The surface this nanobody covers, on a PEGA domain-containing protein from Gammaproteobacteria, is mostly beta strand, with a short stretch of loop alongside. Nothing here is measured in a lab; structures and outcomes alike are computed.

The target sequence: MLNRLLTNLRVIALISTCLTLTACGAHYGAARFVSDPPGAEVINLDDGTVIGTTPVTMFWKDSTGTRQMVPIRLKKAGYYEKVSSFWLSMRHTSEKQALENAQVVEVSMQKKGE

The starting nanobody, our first baseline: QVQLVESGGGLVQAGDSLRLSCAASGRTFSDYFMGWFRQALGKEREFVAVITSSGRFTYYTDSVKGRFTISRDNAKNTVYLQMNSLKPEDTAVYYCARLKPTPFADLTLDESYDYWGQGTQVTVSS

Co-folded model of the target and the binder:
């Protein structure tokens, strides 16, 4: 009786582990942001997070689609802000693969007038 | 091939509200960012608002921020511009536009958009 209960708990735990494996089919993409001049802060406008200061690489994970448009803002003191988007390829199956194959997003910044 | 058709323009008084609609043809409407631009007589066409494909992010030119709201209904392939507290300065032809599927685009520049509607006139009298 007791051993059957312990066996059922182990089967339930294995089923839970198998359910987590279904999430391994996620889609990944990565981009390396480069600006001229360098040193622009890049902000992800979908969620308001700061990606970093150029040059910077970021990855995305999503359960849908093989591409998406990503809205970004670039800021640098003395330069006009850029509110832009890029197409992100979401075809990789892991974070490592995406980062190793990051697409380059190049942005020219425009200096404010005198 | 995409067609955009604006509607809802008209003559109103200052302080009134108006809601513009833009019906889009095509199967991939939900994949694209959509924008509104306007052109007053004798002026260059200017950016008004943009909405992301999901609707999660919106961005507005400063002169309309807090008064105008862009929204979309992807099930109906329609984008909207709710215009409240209208001013005579808002008088213009309003255009709906679809962002080009290029690797990079400035959302506020009209050259970033590949398909445009015919426009709908909004006239705000004092």
């Amino acid at each position: 009786m007791l051993n059957r209960l312990l066996t059922n708990l182990r089967v339930i735990a294995l089923i839970s582990t198998c359910l987590t494996l279904t999430a391994c089919g996620a889609h990944y993409g990565a981009a390396r942001f480069v600006s001229d001049p360098p040193g622009a802060e890049v902000i992800n406008l979908d969620d308001g997070t700061v990606i970093g200061t150029t040059p910077v690489t970021m990855f995305w994970k999503d359960s849908t689609g093989t591409r998406q448009m990503v809205p970004i803002r670039l800021k640098k003191a003395g330069y006009y802000e850029k509110v832009s988007s890029f197409w992100l390829s979401m075809r990789h199956t892991s974070e490592k693969q995406a980062l190793e194959n990051a697409q380059v997003v190049e942005v020219s910044m425009q200096k404010k007038g005198e | 091939q995409v067609q955009l058709v604006e509607s809802g323009g008209g003559l109103v008084q200052a302080g009134d509200s108006l809601r513009l609609s833009c019906a889009a043809s095509g199967r991939t409407f939900s994949d694209y960012f959509m924008g509104w631009f306007r052109q007053a007589l004798g002026k260059e066409r200017e950016f008004v608002a943009v909405i992301t494909s999901s609707g999660r992010f919106t961005y507005y030119t400063d002169s309309v921020k807090g008064r105008f709201t862009i929204s979309r209904d992807n099930a109906k392939n329609t984008v909207y511009l709710q215009m409240n507290s209208l001013k005579p300065e808002d008088t213009a032809v309003y255009y709906c536009a679809r962002l080009k599927p290029t690797p990079f685009a400035d959302l506020t520049l009209d050259e970033s958009y590949d398909y445009w509607g015919q426009g709908t006139q909004v006239t705000v009298s004092s």

Numbering runs sequentially along each chain rather than by an antibody scheme, and residues are the binder's unless marked as the target's.

The first mutant combines Y to I at position 32, F to I at 57, P to W at 101 and A to S at 105. Y32 grazes target M69, F57 rests on target L45 and P71, P101 meets target W87, and A105 pairs backbones with target S85. Introducing these changes is predicted to lower binding. No reliable pose emerges, so the cause stays open.

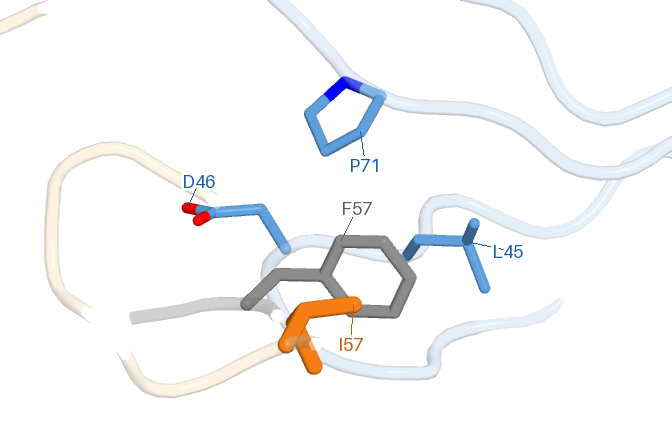
F to I at position 57 near target L45, D46 and P71, with the old side chain gray, the new orange and target residues blue. Dashes in these pictures mark polar contacts in a single prediction; the text goes by what most predictions agree on, which may be fewer bonds.

Next come F to Y at position 33, in CDR1, and F to L at 104, in CDR3. F33 covers target M69, P71 and S85, and F104 covers target S84, V105 and V107. Honestly, the prediction looks like an improvement, and both changes enter the baseline. Y33 keeps its packing and hydrogen-bonds to the backbone of target M69, L104 retains target V107, and Y59 gains a hydrogen bond to target E81. The added hydroxyl may help, but neither change is tested alone.

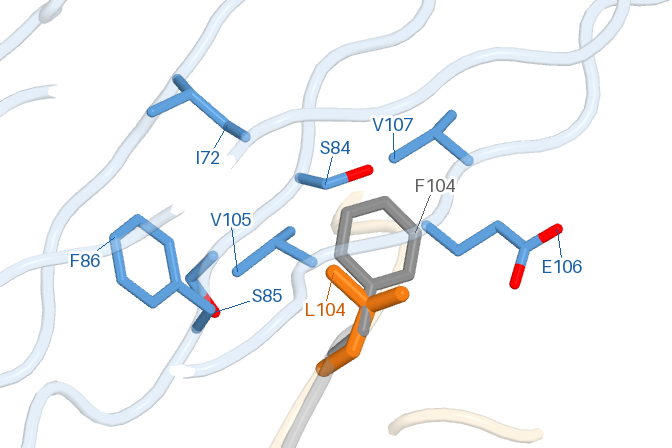
F to L at position 104, near target S84, V105 and V107.

Take Y to F at position 33, F to N at 57, P to L at 103 and A to I at 105. Y33 bonds to target M69, F57 touches target L45 and V83, and P103 and A105 pair backbones with target W87 and S85. Under these changes, the modelled interface becomes far weaker. There is no dependable pose, though losing the hydrophobic F57 could contribute.

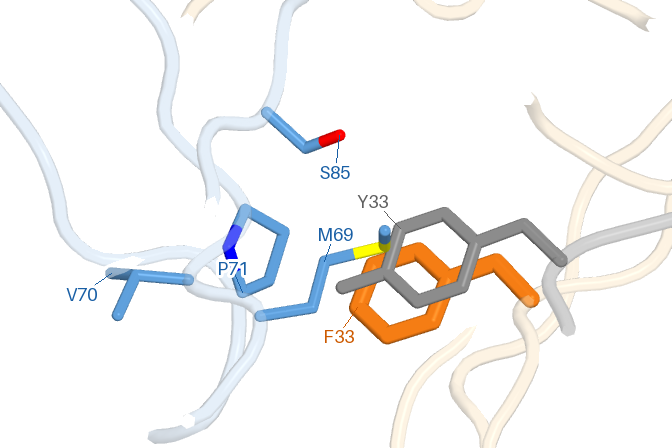
Y to F at position 33, near target M69, P71 and S85.

Now consider Y to H at position 59, in CDR2, and P to Y at 103. Y59 contacts target E81 and V83, while P103 offers only its backbone bond to target W87. The pair makes predicted binding stronger and is carried forward. H59 keeps target V83 but loses target E81. Y103 preserves the backbone pairing and adds hydrogen bonds to target Q103 and the backbone of target V104, suggesting that tyrosine reaches polar partners proline cannot.

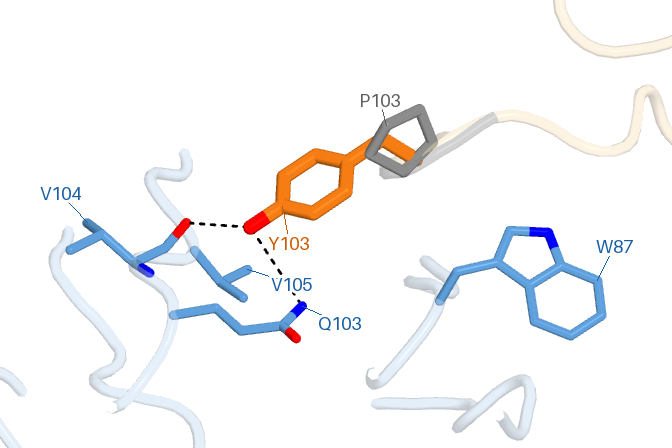
P to Y at position 103, near target W87, Q103 and V104.

Y to H at position 33 and A to K at 105 alter the ring on target M69 and the residue paired with target S85. This binder is expected to bind far less avidly than the baseline. Its placement is uncertain; a smaller polar ring or a long cation may fit poorly here.

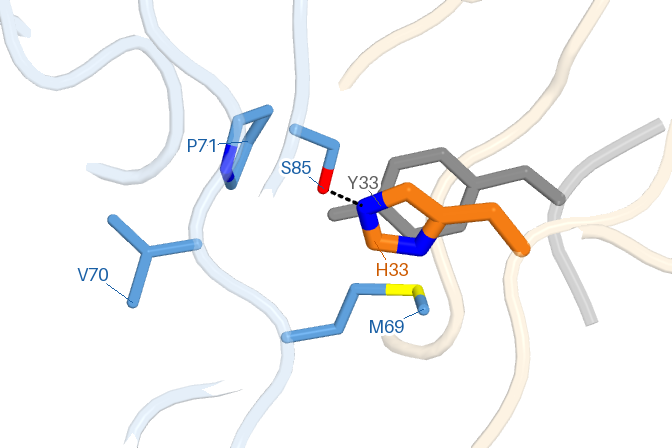
Y to H at position 33, near target M69, P71 and S85.

Then come K to A at position 100, which has no lasting contact, and A to N at 105, opposite target S85. Introducing both is predicted to leave binding intact, and the baseline stays. A100 brushes target M69, N105 keeps the pairing, and P101 gains a backbone hydrogen bond to target W87. Asparagine is probably tolerated because the bond at 105 uses main-chain atoms, provided the side chain fits.

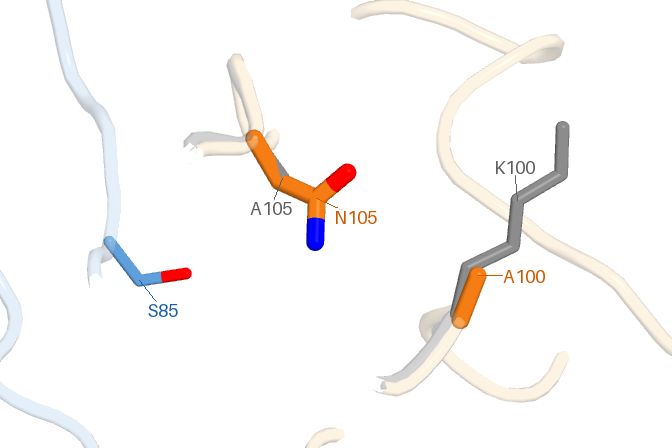
A to N at position 105 and K to A at 100, with target S85.

Y to F at position 33 and Y to G at 103 replace the tyrosines bonded to target M69 and to target W87, Q103 and V104, respectively. In prediction, this mutant looks like a large step backward. F33 still packs but loses its hydrogen bond, G103 only skims the strand, and the salt bridge from D106 to target K82 disappears. Glycine may loosen the loop as well as removing side-chain contacts.

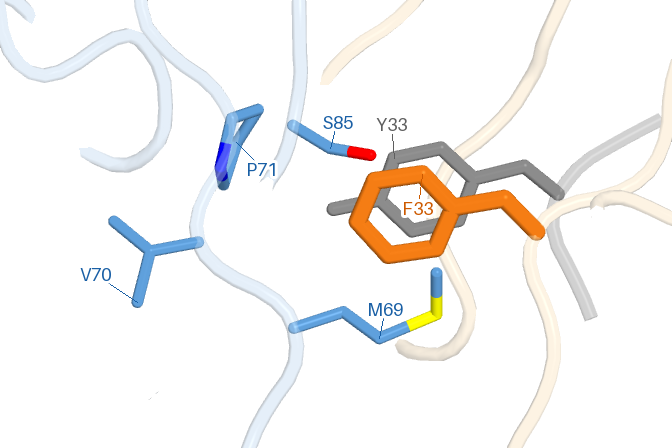
Y to F at position 33, beside target M69, V70 and P71.

Another mutant carries Y to F at position 33, T to S at 52, H to Y at 59 and L to F at 104. Y33, T52 and H59 lie against target M69, P71 and V83 respectively, and L104 lightly touches the strands around target S84 and V105. With these changes, the computed interface becomes much weaker. F104 packs more closely and Y59 keeps target V83, but F33 loses the hydrogen bond and target S85, and S52 leaves target P71. Extra packing at 104 apparently does not compensate.

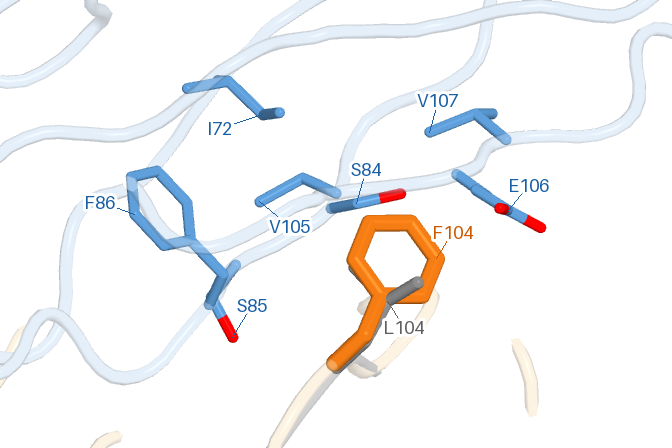
L to F at position 104, near target S84, V105 and V107.

Next are Y to F at position 33, F to L at 57, A to L at 105 and L to F at 107. Y33 sits on target M69 and F57 on target L45 and V83, while A105 and L107 pair backbones with target S85 and V83. Together they make predicted binding far weaker. No trustworthy pose results; added bulk at 105 and 107 might obstruct strand pairing.

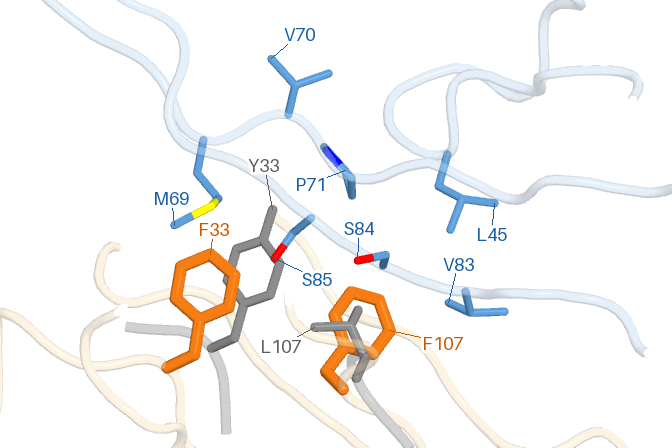
L to F at position 107 and Y to F at 33, near target M69, V83 and S84.

In CDR2, R to H at position 56 and H to L at 59 replace residues that graze target D46 and lean on target V83. This binder is predicted to bind less avidly than the baseline. H56 has no lasting contact, while L59 still meets target V83. Losing a positive charge near target D46 may matter, but the contacts explain little.

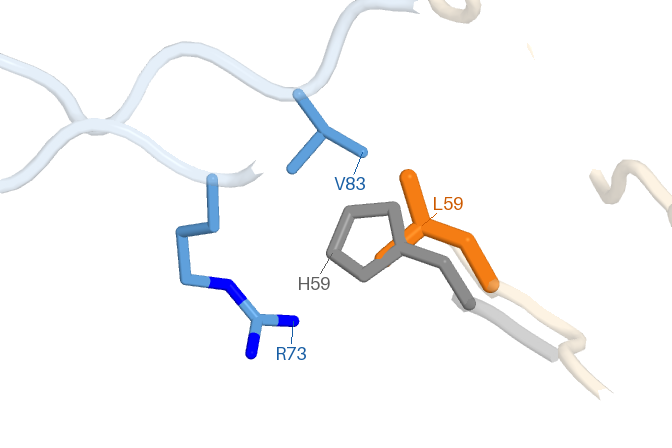
H to L at position 59, near target R73 and V83.

Consider H to Y at position 59, T to G at 102, Y to E at 103 and A to V at 105. H59 touches target V83, T102 bonds to target W87, Y103 to target W87, Q103 and V104, and A105 to target S85. Introducing this set is expected to lower binding. Y59 regains target E81 and the pairing at 103 and 105 survives, but G102 loses its bond and E103 misses target Q103 and V104. Those losses plausibly outweigh the gain.

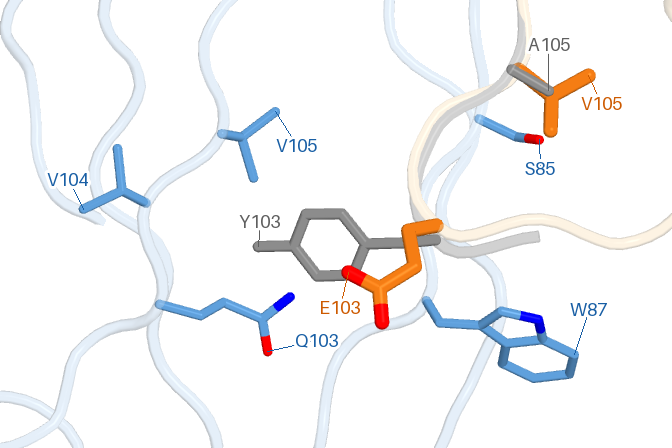
Y to E at position 103 and A to V at 105, near target S85, W87 and Q103.

Now take T to S at position 52, T to E at 102, A to N at 105 and L to T at 109. T52 rests on target P71, T102 and A105 bond to target W87 and S85, and L109 has no regular partner. Honestly, the modelled mutant looks like an improvement, and it becomes the baseline. N105 keeps its pairing, E102 makes only glancing contact, and S52 and T109 make none that lasts. Y103 settles onto target W87, L107 onto target S85, and F57 trades target V83 for P71, while Y33 loses its hydrogen bond and target S85. The benefit may come from this repacking, which cannot be assigned to one change.

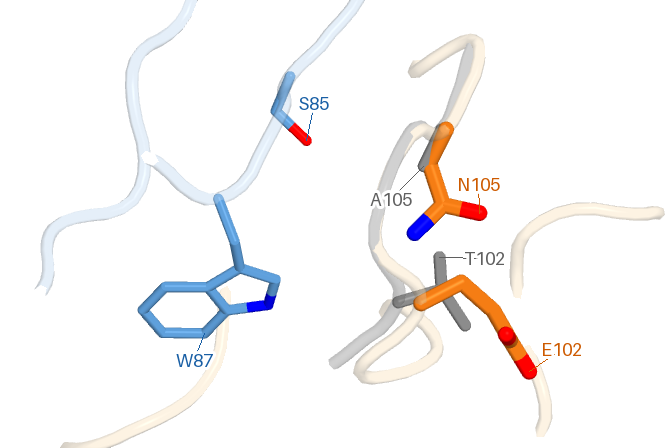
A to N at position 105 and T to E at 102, near target S85 and W87.

Y to W at position 33 and E to T at 102 alter the ring on target M69 and a residue skimming target M69 and W87. Under these changes, the predicted interface becomes weaker. W33 adds packing against target P71 and S85, and T102 remains marginal, so the contacts do not explain the loss.

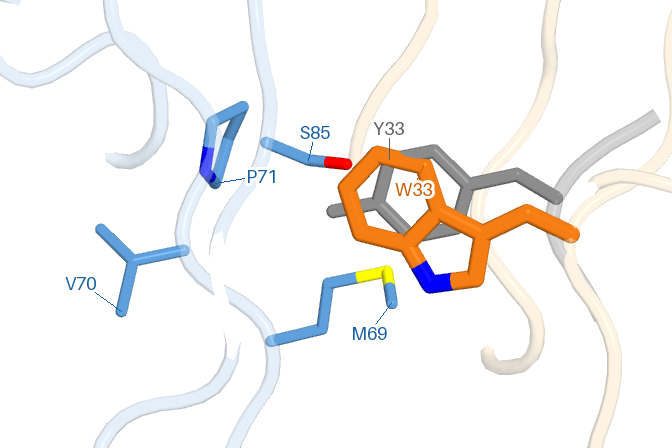
Y to W at position 33, near target M69, P71 and S85.

F to N at position 57 and L to A at 104 replace the ring over target L45 and P71 and the leucine brushing the strands around target S84. They make computed binding much weaker. No pose can be trusted, but both remove nonpolar surface that probably helps seat the binder.

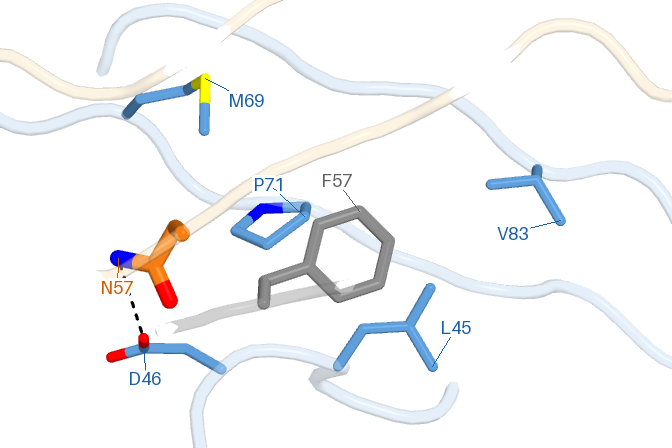
F to N at position 57, near target L45, P71 and V83.

Then come Y to P at position 33, L to H at 99, Y to F at 103 and L to N at 107. Y33 and L99 press on target M69, Y103 engages target W87, Q103 and V104, and L107 lies along target V83 to S85. This binder is expected to bind far less avidly than the baseline. Its pose is unresolved; lost hydrophobic packing and the missing hydroxyl at 103 are both candidates.

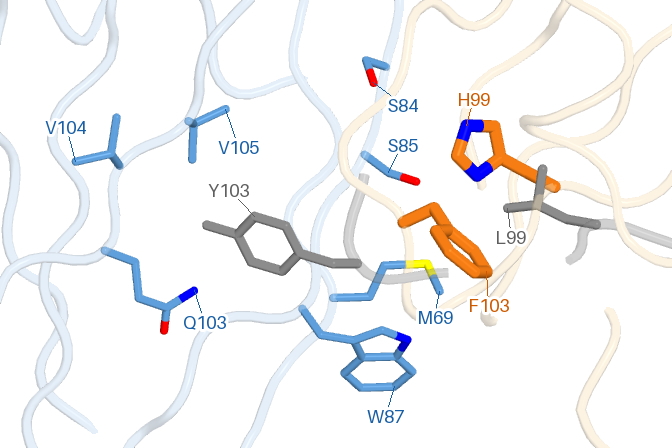
Y to F at position 103 and L to H at 99, near target M69, W87 and Q103.

Y to F at position 33 and L to A at 104 alter the packing on target M69 and the light contacts around target S84 and V105. Introducing them is predicted to lower binding sharply. No convincing pose emerges. Since Y33 already lacks its hydrogen bond in this baseline, L104 may matter more than its contacts suggest, though its change is not isolated.

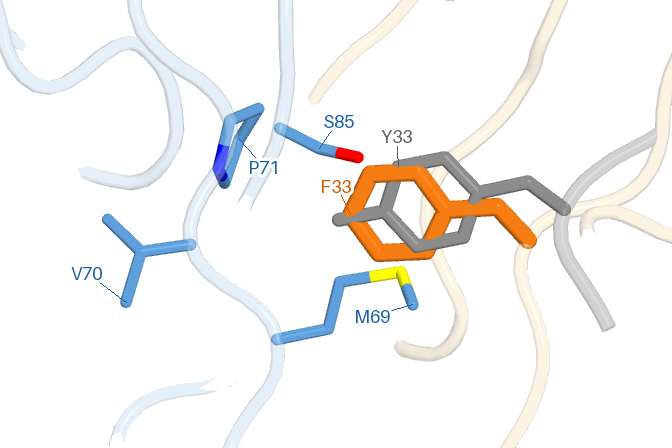
Y to F at position 33, with target M69, V70, P71 and S85.

N to R at position 105 and D to N at 106 replace the backbone partner of target S85 and the salt-bridge partner of target K82. Frankly, the prediction looks like a big step backward. No reliable pose is available, but neutral N106 cannot form a salt bridge, and R105 may add unwelcome bulk and positive charge.

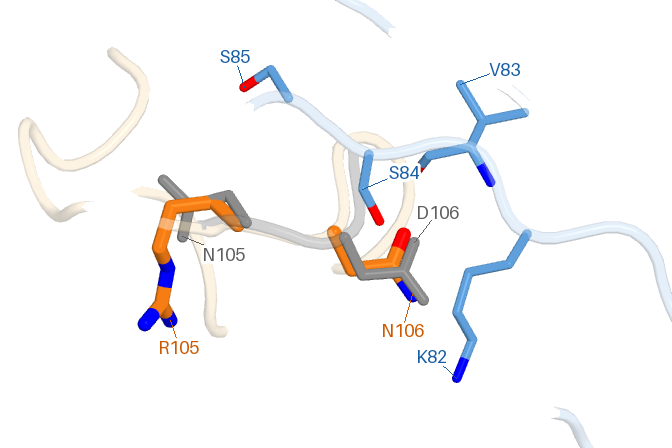
N to R at position 105 and D to N at 106, along target K82 to S85.

The best design carries Y33, S52, H59, E102, Y103, L104, N105 and T109. It is predicted to bind far better than the start, with a confidently modelled interface.

Its sequence: QVQLVESGGGLVQAGDSLRLSCAASGRTFSDYYMGWFRQALGKEREFVAVISSSGRFTHYTDSVKGRFTISRDNAKNTVYLQMNSLKPEDTAVYYCARLKPEYLNDLTTDESYDYWGQGTQVTVSS

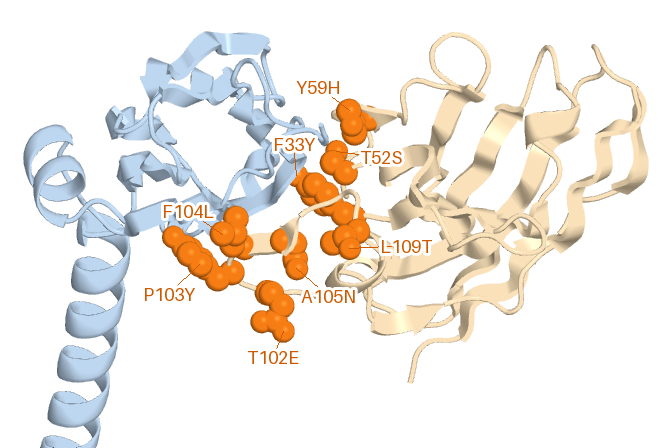
The final complex, target pale blue and binder pale orange, with side chains that differ from the start as orange spheres.

The predictions favor a CDR3 that runs along the target's strand, with positions 103, 105 and 107 pairing backbones with target W87, S85 and V83. They favor tyrosine at 103 to reach target Q103 and V104, leucine at 104 and 107, alanine or asparagine at 105, and aspartate at 106 facing target K82. Beside the strand, Y33 and L99 cover target M69, F57 covers target L45 and P71, and H59 rests on target V83.

Because every mutant combines changes, the cautions are inferences. The predictions argue against large hydrophobic or positive side chains at 105, asparagine at 57 or 107, and neutralizing 106. They also disfavor replacing either tyrosine, at 33 or 103, and trimming 104 to alanine.